Mutating a nanobody against trafficking protein particle complex subunit 2-like protein

The starting design is a 116-residue nanobody that meets its target, trafficking protein particle complex subunit 2-like protein, through all three CDRs and some framework. Structures and outcomes alike are computed, each effect coming from a comparison of predicted interfaces, and nothing has been measured.

Target sequence: MAVCIAVIAKENYPLYIRSTPTESELKFHYMVHTSLDVVDEKISAMGKALVDQRELYLGLLYPTEDYKVYGYVTNSKVKFVMVVDSSNTALRDNEIRSMFRKLHNSYTDVMCNPFYNPGDRIQSRAFDTMVTSMMIQVC

Starting nanobody: QVQLQESGGGLVQAGGSLRLSCVASGRPLSDLMNVWFRQAPGKERKFVAAIYLEDTYYAESVKGRFTISRDNAKNTVHLQMNSLKPEDTAVYYCHSDDLTSYDEYWGKGTQVTVSS

Here is the predicted structure of the unmutated complex.
């Protein structure tokens, strides 16, 4: 179960951010923002390998006591960030990868909409429904 | 309902400066992501700068020249534009977005023209 899912523009401002309905919503927004330095560092370290091998999954960006933050970057440099509760031992690396692939596919569907301008906020009910399914999963 | 009104556009020589303002009514801008976009004739609208949760973001083409800021007491977002170039000529739009809902708000735009 993801507790926060974000889509971040190449310029690092949010295009979409959703968290569980709790009083800690701003905390997750802050965690996503601070994770972007780690994303930029990993992208720099990958360099040409990211371009040539299409290695889009960045893995665990950093843990905290209560949460784990994972990252993923598209070829267009849009970033996906996912925050998972540290107590959720059922979500393994392969499940996180699968969740990011689903998120990427849904994002691609948003980009196929001719009325969507890249860089705009994501306002898609289909995308929102897919995000909801990742946040409501068992545990 | 939020209403946004831009001001501060005009004609300026290359190398000059302008300060755009976007005044909001209806909701505090501090609760929203505040964005400046620009659109040159015949081109797509482009991101310029944003401010959200006390962090600022800039397009690469304007980094070091433009500064976005927010005055919460006046419910106003500013874009300080220095070292202006003819390529900066565009209509500049103020945009505010409630990322927790589908509410978004647009100003009518203000023209910036940079002569060579």
């Amino acid at each position: 179960m993801a507790v926060c899912i974000a889509v971040i523009a190449k310029e690092n401002y949010p295009l979409y951010i959703r968290s569980t309905p709790t009083e800690s919503e701003l905390k997750f927004h802050y965690m996503v923002h601070t994770s972007l330095d780690v994303v930029d560092e990993k992208i720099s370290a990958m360099g040409k390998a990211l371009v040539d091998q299409r290695e889009l999954y960045l893995g665990l960006l950093y843990p905290t006591e209560d949460y784990k933050v994972y990252g993923y970057v598209t070829n267009s440099k849009v970033k996906f960030v996912m925050v998972v509760d540290s107590s959720n031992t059922a979500l393994r690396d392969n499940e996180i990868r699968s969740m990011f692939r689903k998120l990427h596919n849904s994002y691609t569907d948003v980009m196929c909409n001719p009325f969507y301008n890249p860089g705009d906020r994501i306002q898609s009910r289909a995308f929102d429904t897919m995000v909801t399914s990742m946040m409501i999963q068992v545990c | 309902q939020v209403q946004l009104q831009e001001s501060g556009g005009g004609l300026v020589q290359a190398g000059g400066s302008l300060r755009l303002s976007c005044v909001a009514s209806g909701r505090p801008l501090s609760d929203l992501m505040n964005v400046w976009f620009r659109q040159a004739p015949g081109k797509e609208r482009k991101f310029v700068a944003a401010i959200y949760l006390e962090d600022t973001y800039y397009a690469e083409s304007v980094k070091g020249r433009f500064t976005i800021s927010r005055d919460n007491a006046k419910n106003t977002v500013h874009l300080q534009m220095n070292s202006l170039k003819p390529e900066d000529t565009a209509v500049y739009y103020c945009h505010s977005d409630d990322l927790t809902s589908y509410d978004e708000y647009w100003g009518k735009g203000t023209q910036v023209t940079v002569s060579s």

Numbering runs sequentially along each chain, without an antibody scheme. CDR2 lies along the target helix bearing Leu26, His29 and His33. The binder's Met33, Phe47 and Leu99 cover the target's stretch from Glu11 to Ile17, while CDR3 also follows the loop holding Arg121 and Gln123. Salt bridges join binder Asp97 to target Arg121, and binder Arg45 to target Asp120. Every mutation is in the binder and is made on the current lead.

Step 1. Leu53 goes to Met and Tyr57 to Trp. The leucine rests on target Leu26 and His29; the tyrosine touches Asn12 and Tyr13 and hydrogen-bonds to His33. The pair is probably a much worse binder, and is dropped. No reliable complex emerges, so neither mutation can be singled out.

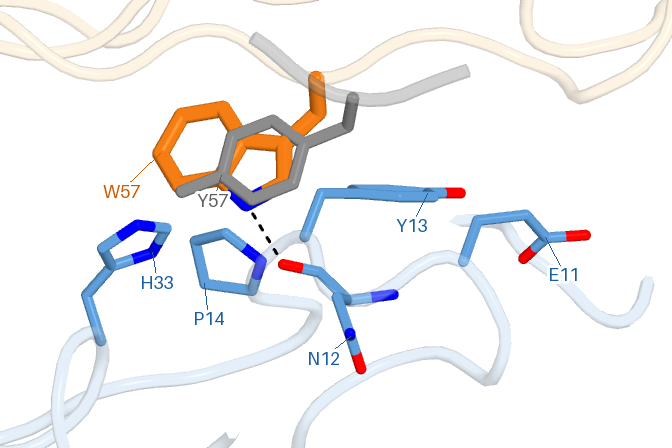
Tyr57 to Trp near target Asn12, Tyr13 and His33, with the old side chain gray, the new one orange and target residues blue. Throughout, dashed lines are the polar contacts of just the one model drawn; the description keeps to bonds found in a majority of the models.

Step 2. Asp55 goes to Leu and Leu99 to Phe. The aspartate touches target His33, and the leucine Pro14 and Ile17. Predicted binding improves, and this becomes the current lead. Leu55 spans target His29, Tyr30 and His33, Phe99 adds Leu15 and Arg121, and the backbone of binder Thr56 hydrogen-bonds to His33. Broader nonpolar packing plausibly outweighs losses such as the Arg45 salt bridge, though the credit cannot be divided.

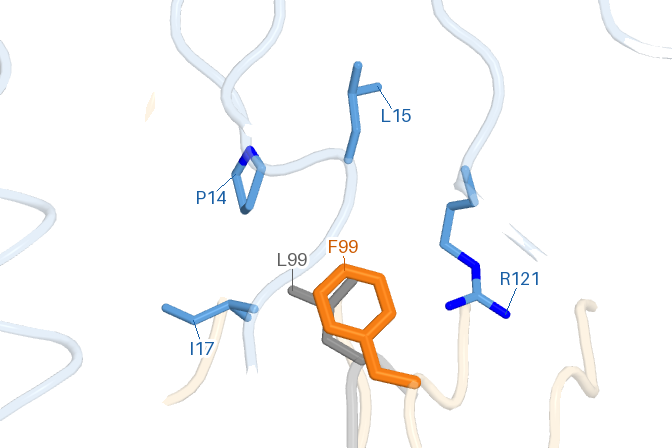
Leu99 to Phe among target Pro14, Leu15, Ile17 and Arg121.

Step 3. Tyr52, which lies against target Ile17 and His29, goes to Trp. The mutant should bind less avidly than the current lead, and is set aside. The indole hydrogen-bonds to His29 but leaves Ile17, while binder Leu55 loses His29 and Thr56 its hydrogen bond. The larger ring seems to unsettle CDR2.

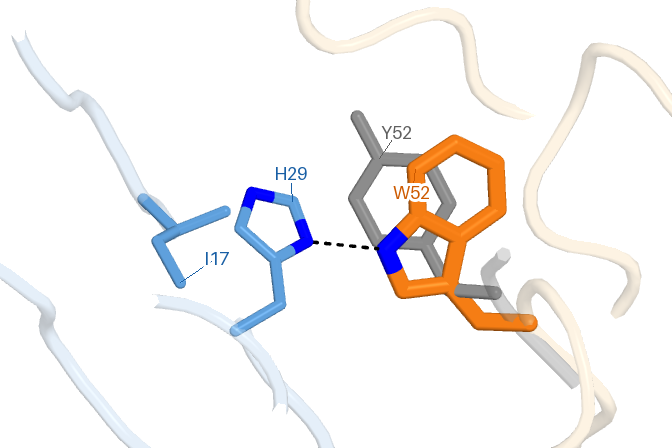
Tyr52 to Trp beside target Ile17 and His29.

Step 4. Asp97, salt-bridged to target Arg121, goes to Arg. The predicted effect on binding is a reduction, so the lead stands. Arg97 still touches Arg121, but the bridge is gone, and a long cation probably sits badly beside another.

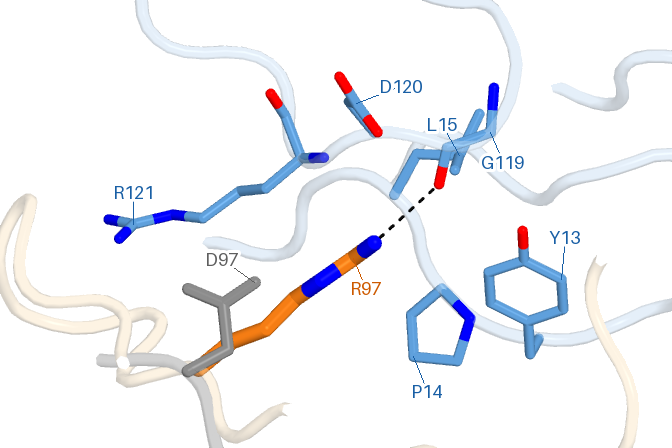
Asp97 to Arg near target Pro14, Asp120 and Arg121.

Step 5. Met33 in CDR1, touching target Pro14, goes to Leu. The computed outcome is strongly negative for binding, and Met33 stays. The model cannot place the mutant with confidence. Perhaps a branched side chain cannot fit where flexible methionine does, though one contact hardly explains so large an effect.

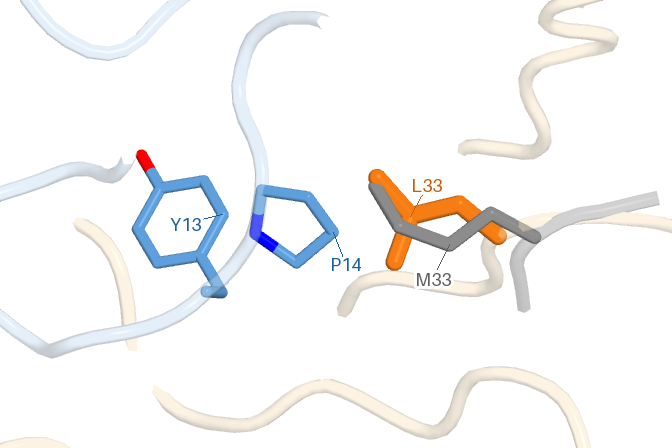
Met33 to Leu beside target Tyr13 and Pro14.

Step 6. Asp97, the salt-bridge partner of target Arg121, goes to Gly. The outcome is a predicted gain in binding, and the mutant takes over as the current lead. Glycine only grazes Arg121, but binder Met33 now reaches that arginine. Space or backbone freedom here is apparently worth more than the charge pair.

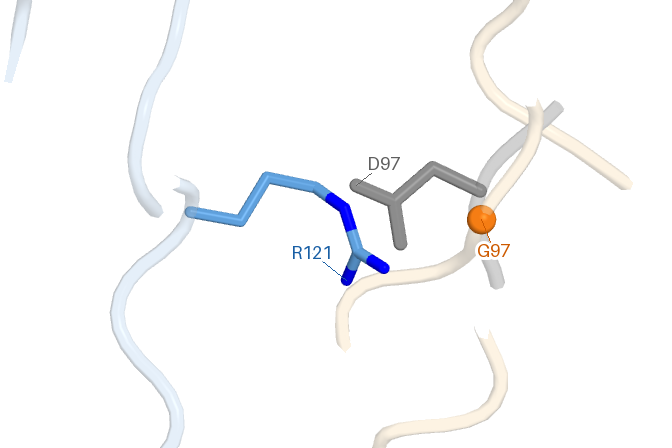
Asp97 to Gly beside target Arg121.

Step 7. Asp98, in marginal contact with target Arg121, goes to Lys. This is probably a far poorer binder and is rejected. The Lys98 backbone hydrogen-bonds to Arg121, but binder Met33 loses that arginine and Thr56 its bond to target His33. Reversing a charge near Arg121 may be what shifts the interface.

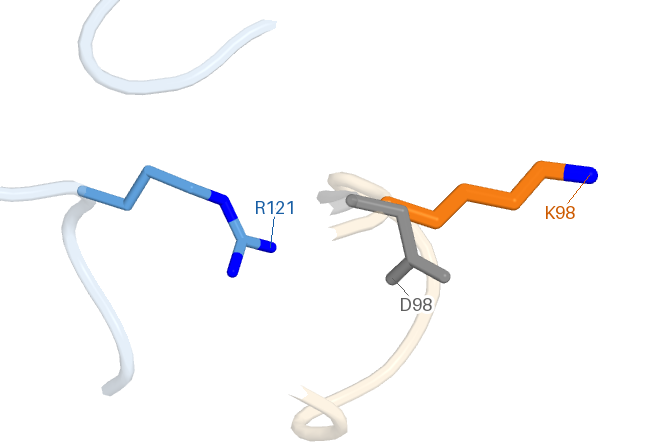
Asp98 to Lys beside target Arg121.

Step 8. Ser96, which only brushes target Arg121, goes to Ile. Modelled binding deteriorates, leaving the lead unchanged. Ile96 finds no lasting partner, and binder Met33 slips off Arg121. A bulky, β-branched residue may distort the base of CDR3.

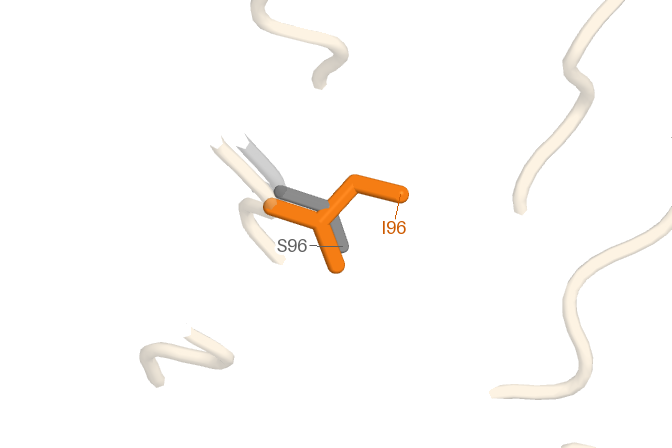
Ser96 to Ile, with no target residue close enough to be drawn.

Step 9. Leu53 goes to Phe and Gly97 to Leu. Leu53 contacts target Leu26 and His29, while Gly97 skims Arg121. The double mutant should bind far less avidly than the current lead, and is discarded. Its docking is too uncertain to read contacts from; added bulk at either site could be responsible.

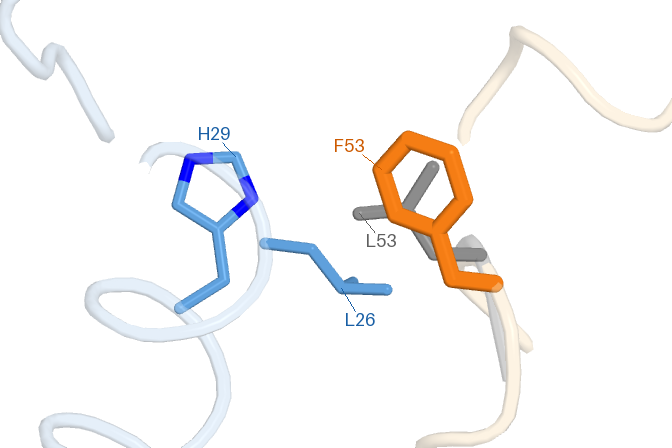
Leu53 to Phe beside target Leu26 and His29.

Step 10. Gly97, just within reach of target Arg121, goes to Tyr. The expected effect is reduced binding, so glycine remains. Tyr97 lies against Arg121 and hydrogen-bonds to the backbone of target Pro14, but binder Met33 loses Arg121, Phe99 loses Leu15, and the Thr56 hydrogen bond goes. The ring seems to win contacts at its neighbours' expense.

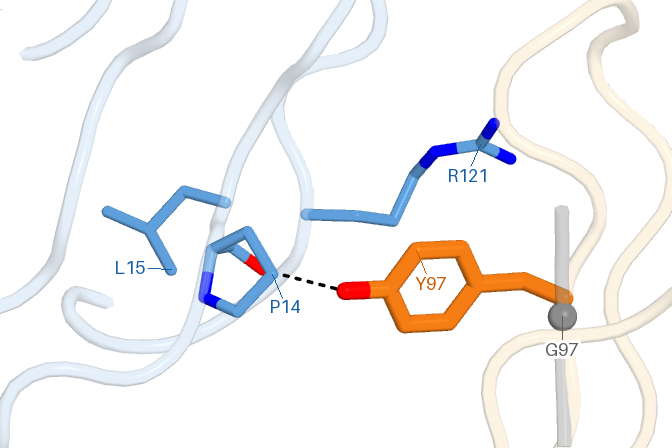
Gly97 to Tyr among target Pro14, Leu15 and Arg121.

Step 11. Glu104, at the fringe of target Gln123, goes to Ser. The computed outcome is flat for binding, and the lead keeps its glutamate. Serine makes only glancing contact with Arg121 and Gln123, suggesting that this position contributes little in this design.

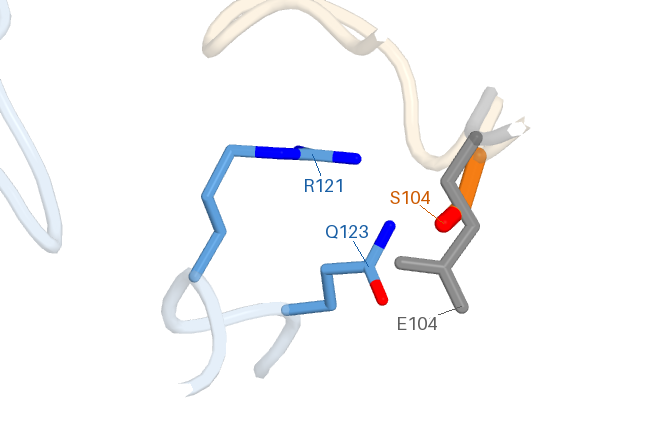
Glu104 to Ser near target Arg121 and Gln123.

Step 12. Leu55 goes to Phe and Glu104 to Ala. Leu55 covers target His29, Tyr30 and His33; Glu104 grazes Gln123. The prediction is no real change in binding, and neither is kept. Phe55 holds Tyr30 and His33 but not His29, and Ala104 stays peripheral. Binder Glu54 picks up Tyr30 and Tyr57 picks up Asn12, perhaps offsetting the loss of the Thr56 hydrogen bond.

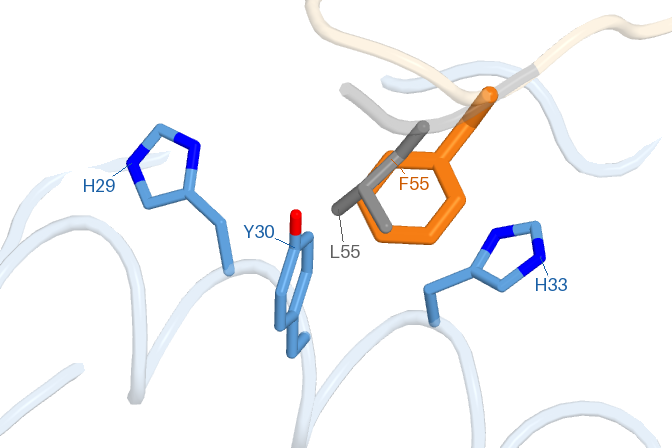
Leu55 to Phe beside target His29, Tyr30 and His33.

Step 13. Tyr52 goes to Glu and Gly97 to Leu. The tyrosine leans on target His29, and the glycine scarcely meets Arg121. The result is probably a much weaker binder, so the lead holds. No trustworthy binding mode appears. Leu97 is shared with step 9, which makes it a suspect, but trading an aromatic ring for a charge could be costly too.

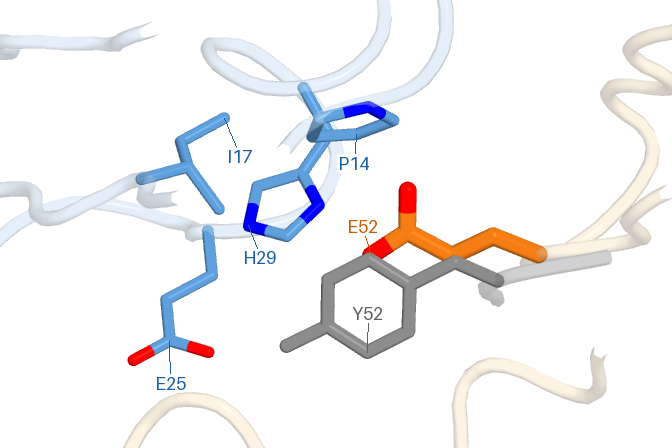
Tyr52 to Glu near target Pro14, Ile17, Glu25 and His29.

Step 14. Tyr102 goes to Asn and Asp103 to Tyr. Tyr102 lies along target Gln123 and Arg125, hydrogen-bonding to Asp128 and, through its backbone, to Gln123; Asp103 has no consistent partner. Predicted binding deteriorates sharply, and both are dropped. Asn102 retains only the backbone bond, while Tyr103 makes a backbone bond to Arg121. Losing the ring and hydroxyl at 102 is the likelier cause, though neither mutation is tested alone.

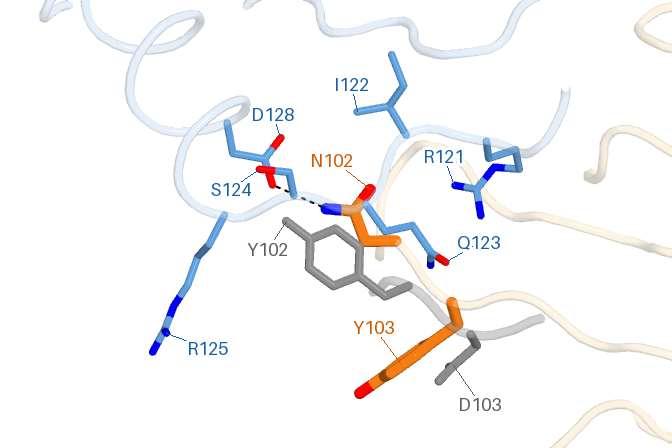
Tyr102 to Asn and Asp103 to Tyr along target Arg121 to Arg125, with Asp128.

Step 15. Ser96, lightly touching target Arg121, goes to Asp. The mutant should bind much as the current lead does, and is not adopted. Asp96 makes no stable target contact, so its charge apparently goes unused. Set beside step 8, this suggests that a small polar residue is easier to accommodate here than isoleucine.

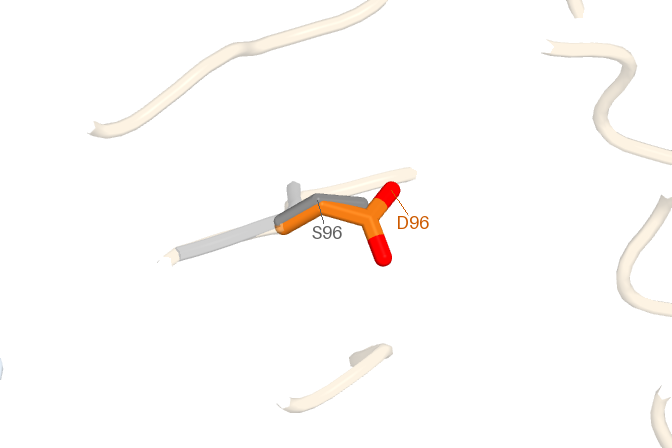
Ser96 to Asp, with no target residue near enough to be shown.

Step 16. His95, in faint contact with target Arg121, goes to Asn. The predicted effect is an improvement, making this the current lead. Asn95 hydrogen-bonds to Arg121, presumably because its compact amide can offer the guanidinium a well-placed oxygen. Binder Met33 gives up its packing against Arg121, but Tyr52 gains target Ile17 and Leu55 gains Leu26.

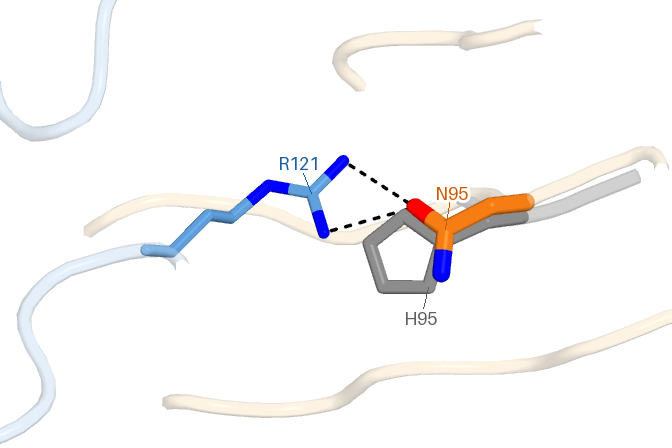
His95 to Asn beside target Arg121.

Step 17. Gly97, still only grazing target Arg121, goes to Tyr, now alongside Asn95. The computed outcome is negative for binding, and Gly97 stays. The ring meets Arg121 and Gln123, but binder Met33 loses a backbone hydrogen bond to Arg121, and CDR2 lets go of target Ile17 and Leu26. As in step 10, filling this space appears to displace other contacts.

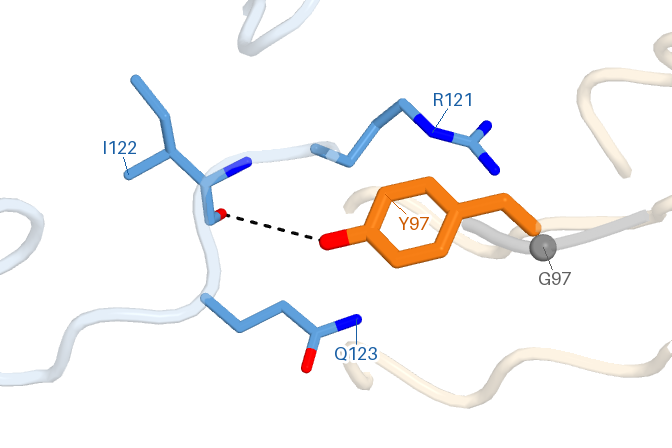
Gly97 to Tyr near target Arg121, Ile122 and Gln123.

Step 18. Asp98, on the edge of target Arg121, goes to Val. The outcome is a predicted loss of binding, so the aspartate is retained. Valine is just as peripheral, and although binder Arg45 regains its bridge to target Asp120, Tyr102 loses a hydrogen bond to the backbone of Ser124. With lysine also unfavorable, Asp98 may help through its charge or by shaping the loop.

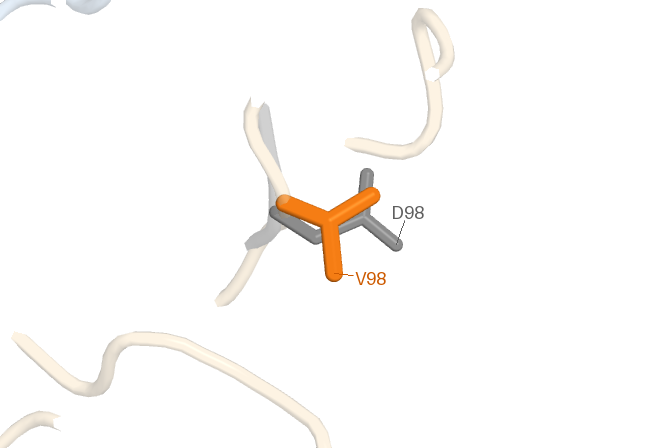
Asp98 to Val, with no target residue within drawing range.

The best design overall is the lead from step 16, carrying Asp55 to Leu, His95 to Asn, Asp97 to Gly and Leu99 to Phe. It is predicted to bind far better than the start, with a confidently modelled interface.

Final nanobody: QVQLQESGGGLVQAGGSLRLSCVASGRPLSDLMNVWFRQAPGKERKFVAAIYLELTYYAESVKGRFTISRDNAKNTVHLQMNSLKPEDTAVYYCNSGDFTSYDEYWGKGTQVTVSS

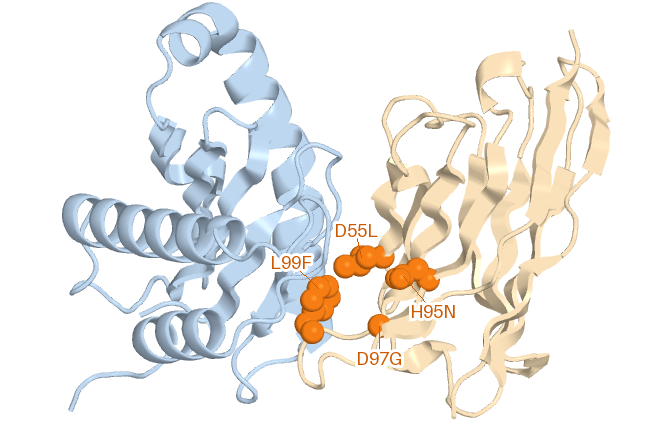
The whole final complex, with the target pale blue, the binder pale orange and side chains that differ from the start as orange spheres.

Against the target helix from Leu26 to Leu36, the predictions favor a nonpolar and aromatic CDR2: Tyr52, Leu53, Leu55 and Tyr57, with the Thr56 backbone bonded to His33. Over target Glu11 to Ile17, they favor the binder's flexible Met33 and the rings of Phe47 and Phe99, although Phe47 is never varied, and Phe99 and Leu55 are introduced only together.

Around target Arg121, they favor a small hydrogen-bond acceptor at binder position 95, a small polar residue at 96, glycine at 97 and aspartate at 98. Beyond these, binder Tyr102 reaches target Gln123, Ser124 and Asp128. Glu104 forms a salt bridge with Arg121 in the final model, yet was replaceable in an earlier lead.

The predictions argue against positive charge at binder positions 97 and 98, bulky side chains at 96 and 97, valine at 98, tryptophan at 52, leucine at 33 and, less certainly, removing the ring at 102. They favor room for the binder to settle around target Arg121 over a new contact that costs those of its neighbours.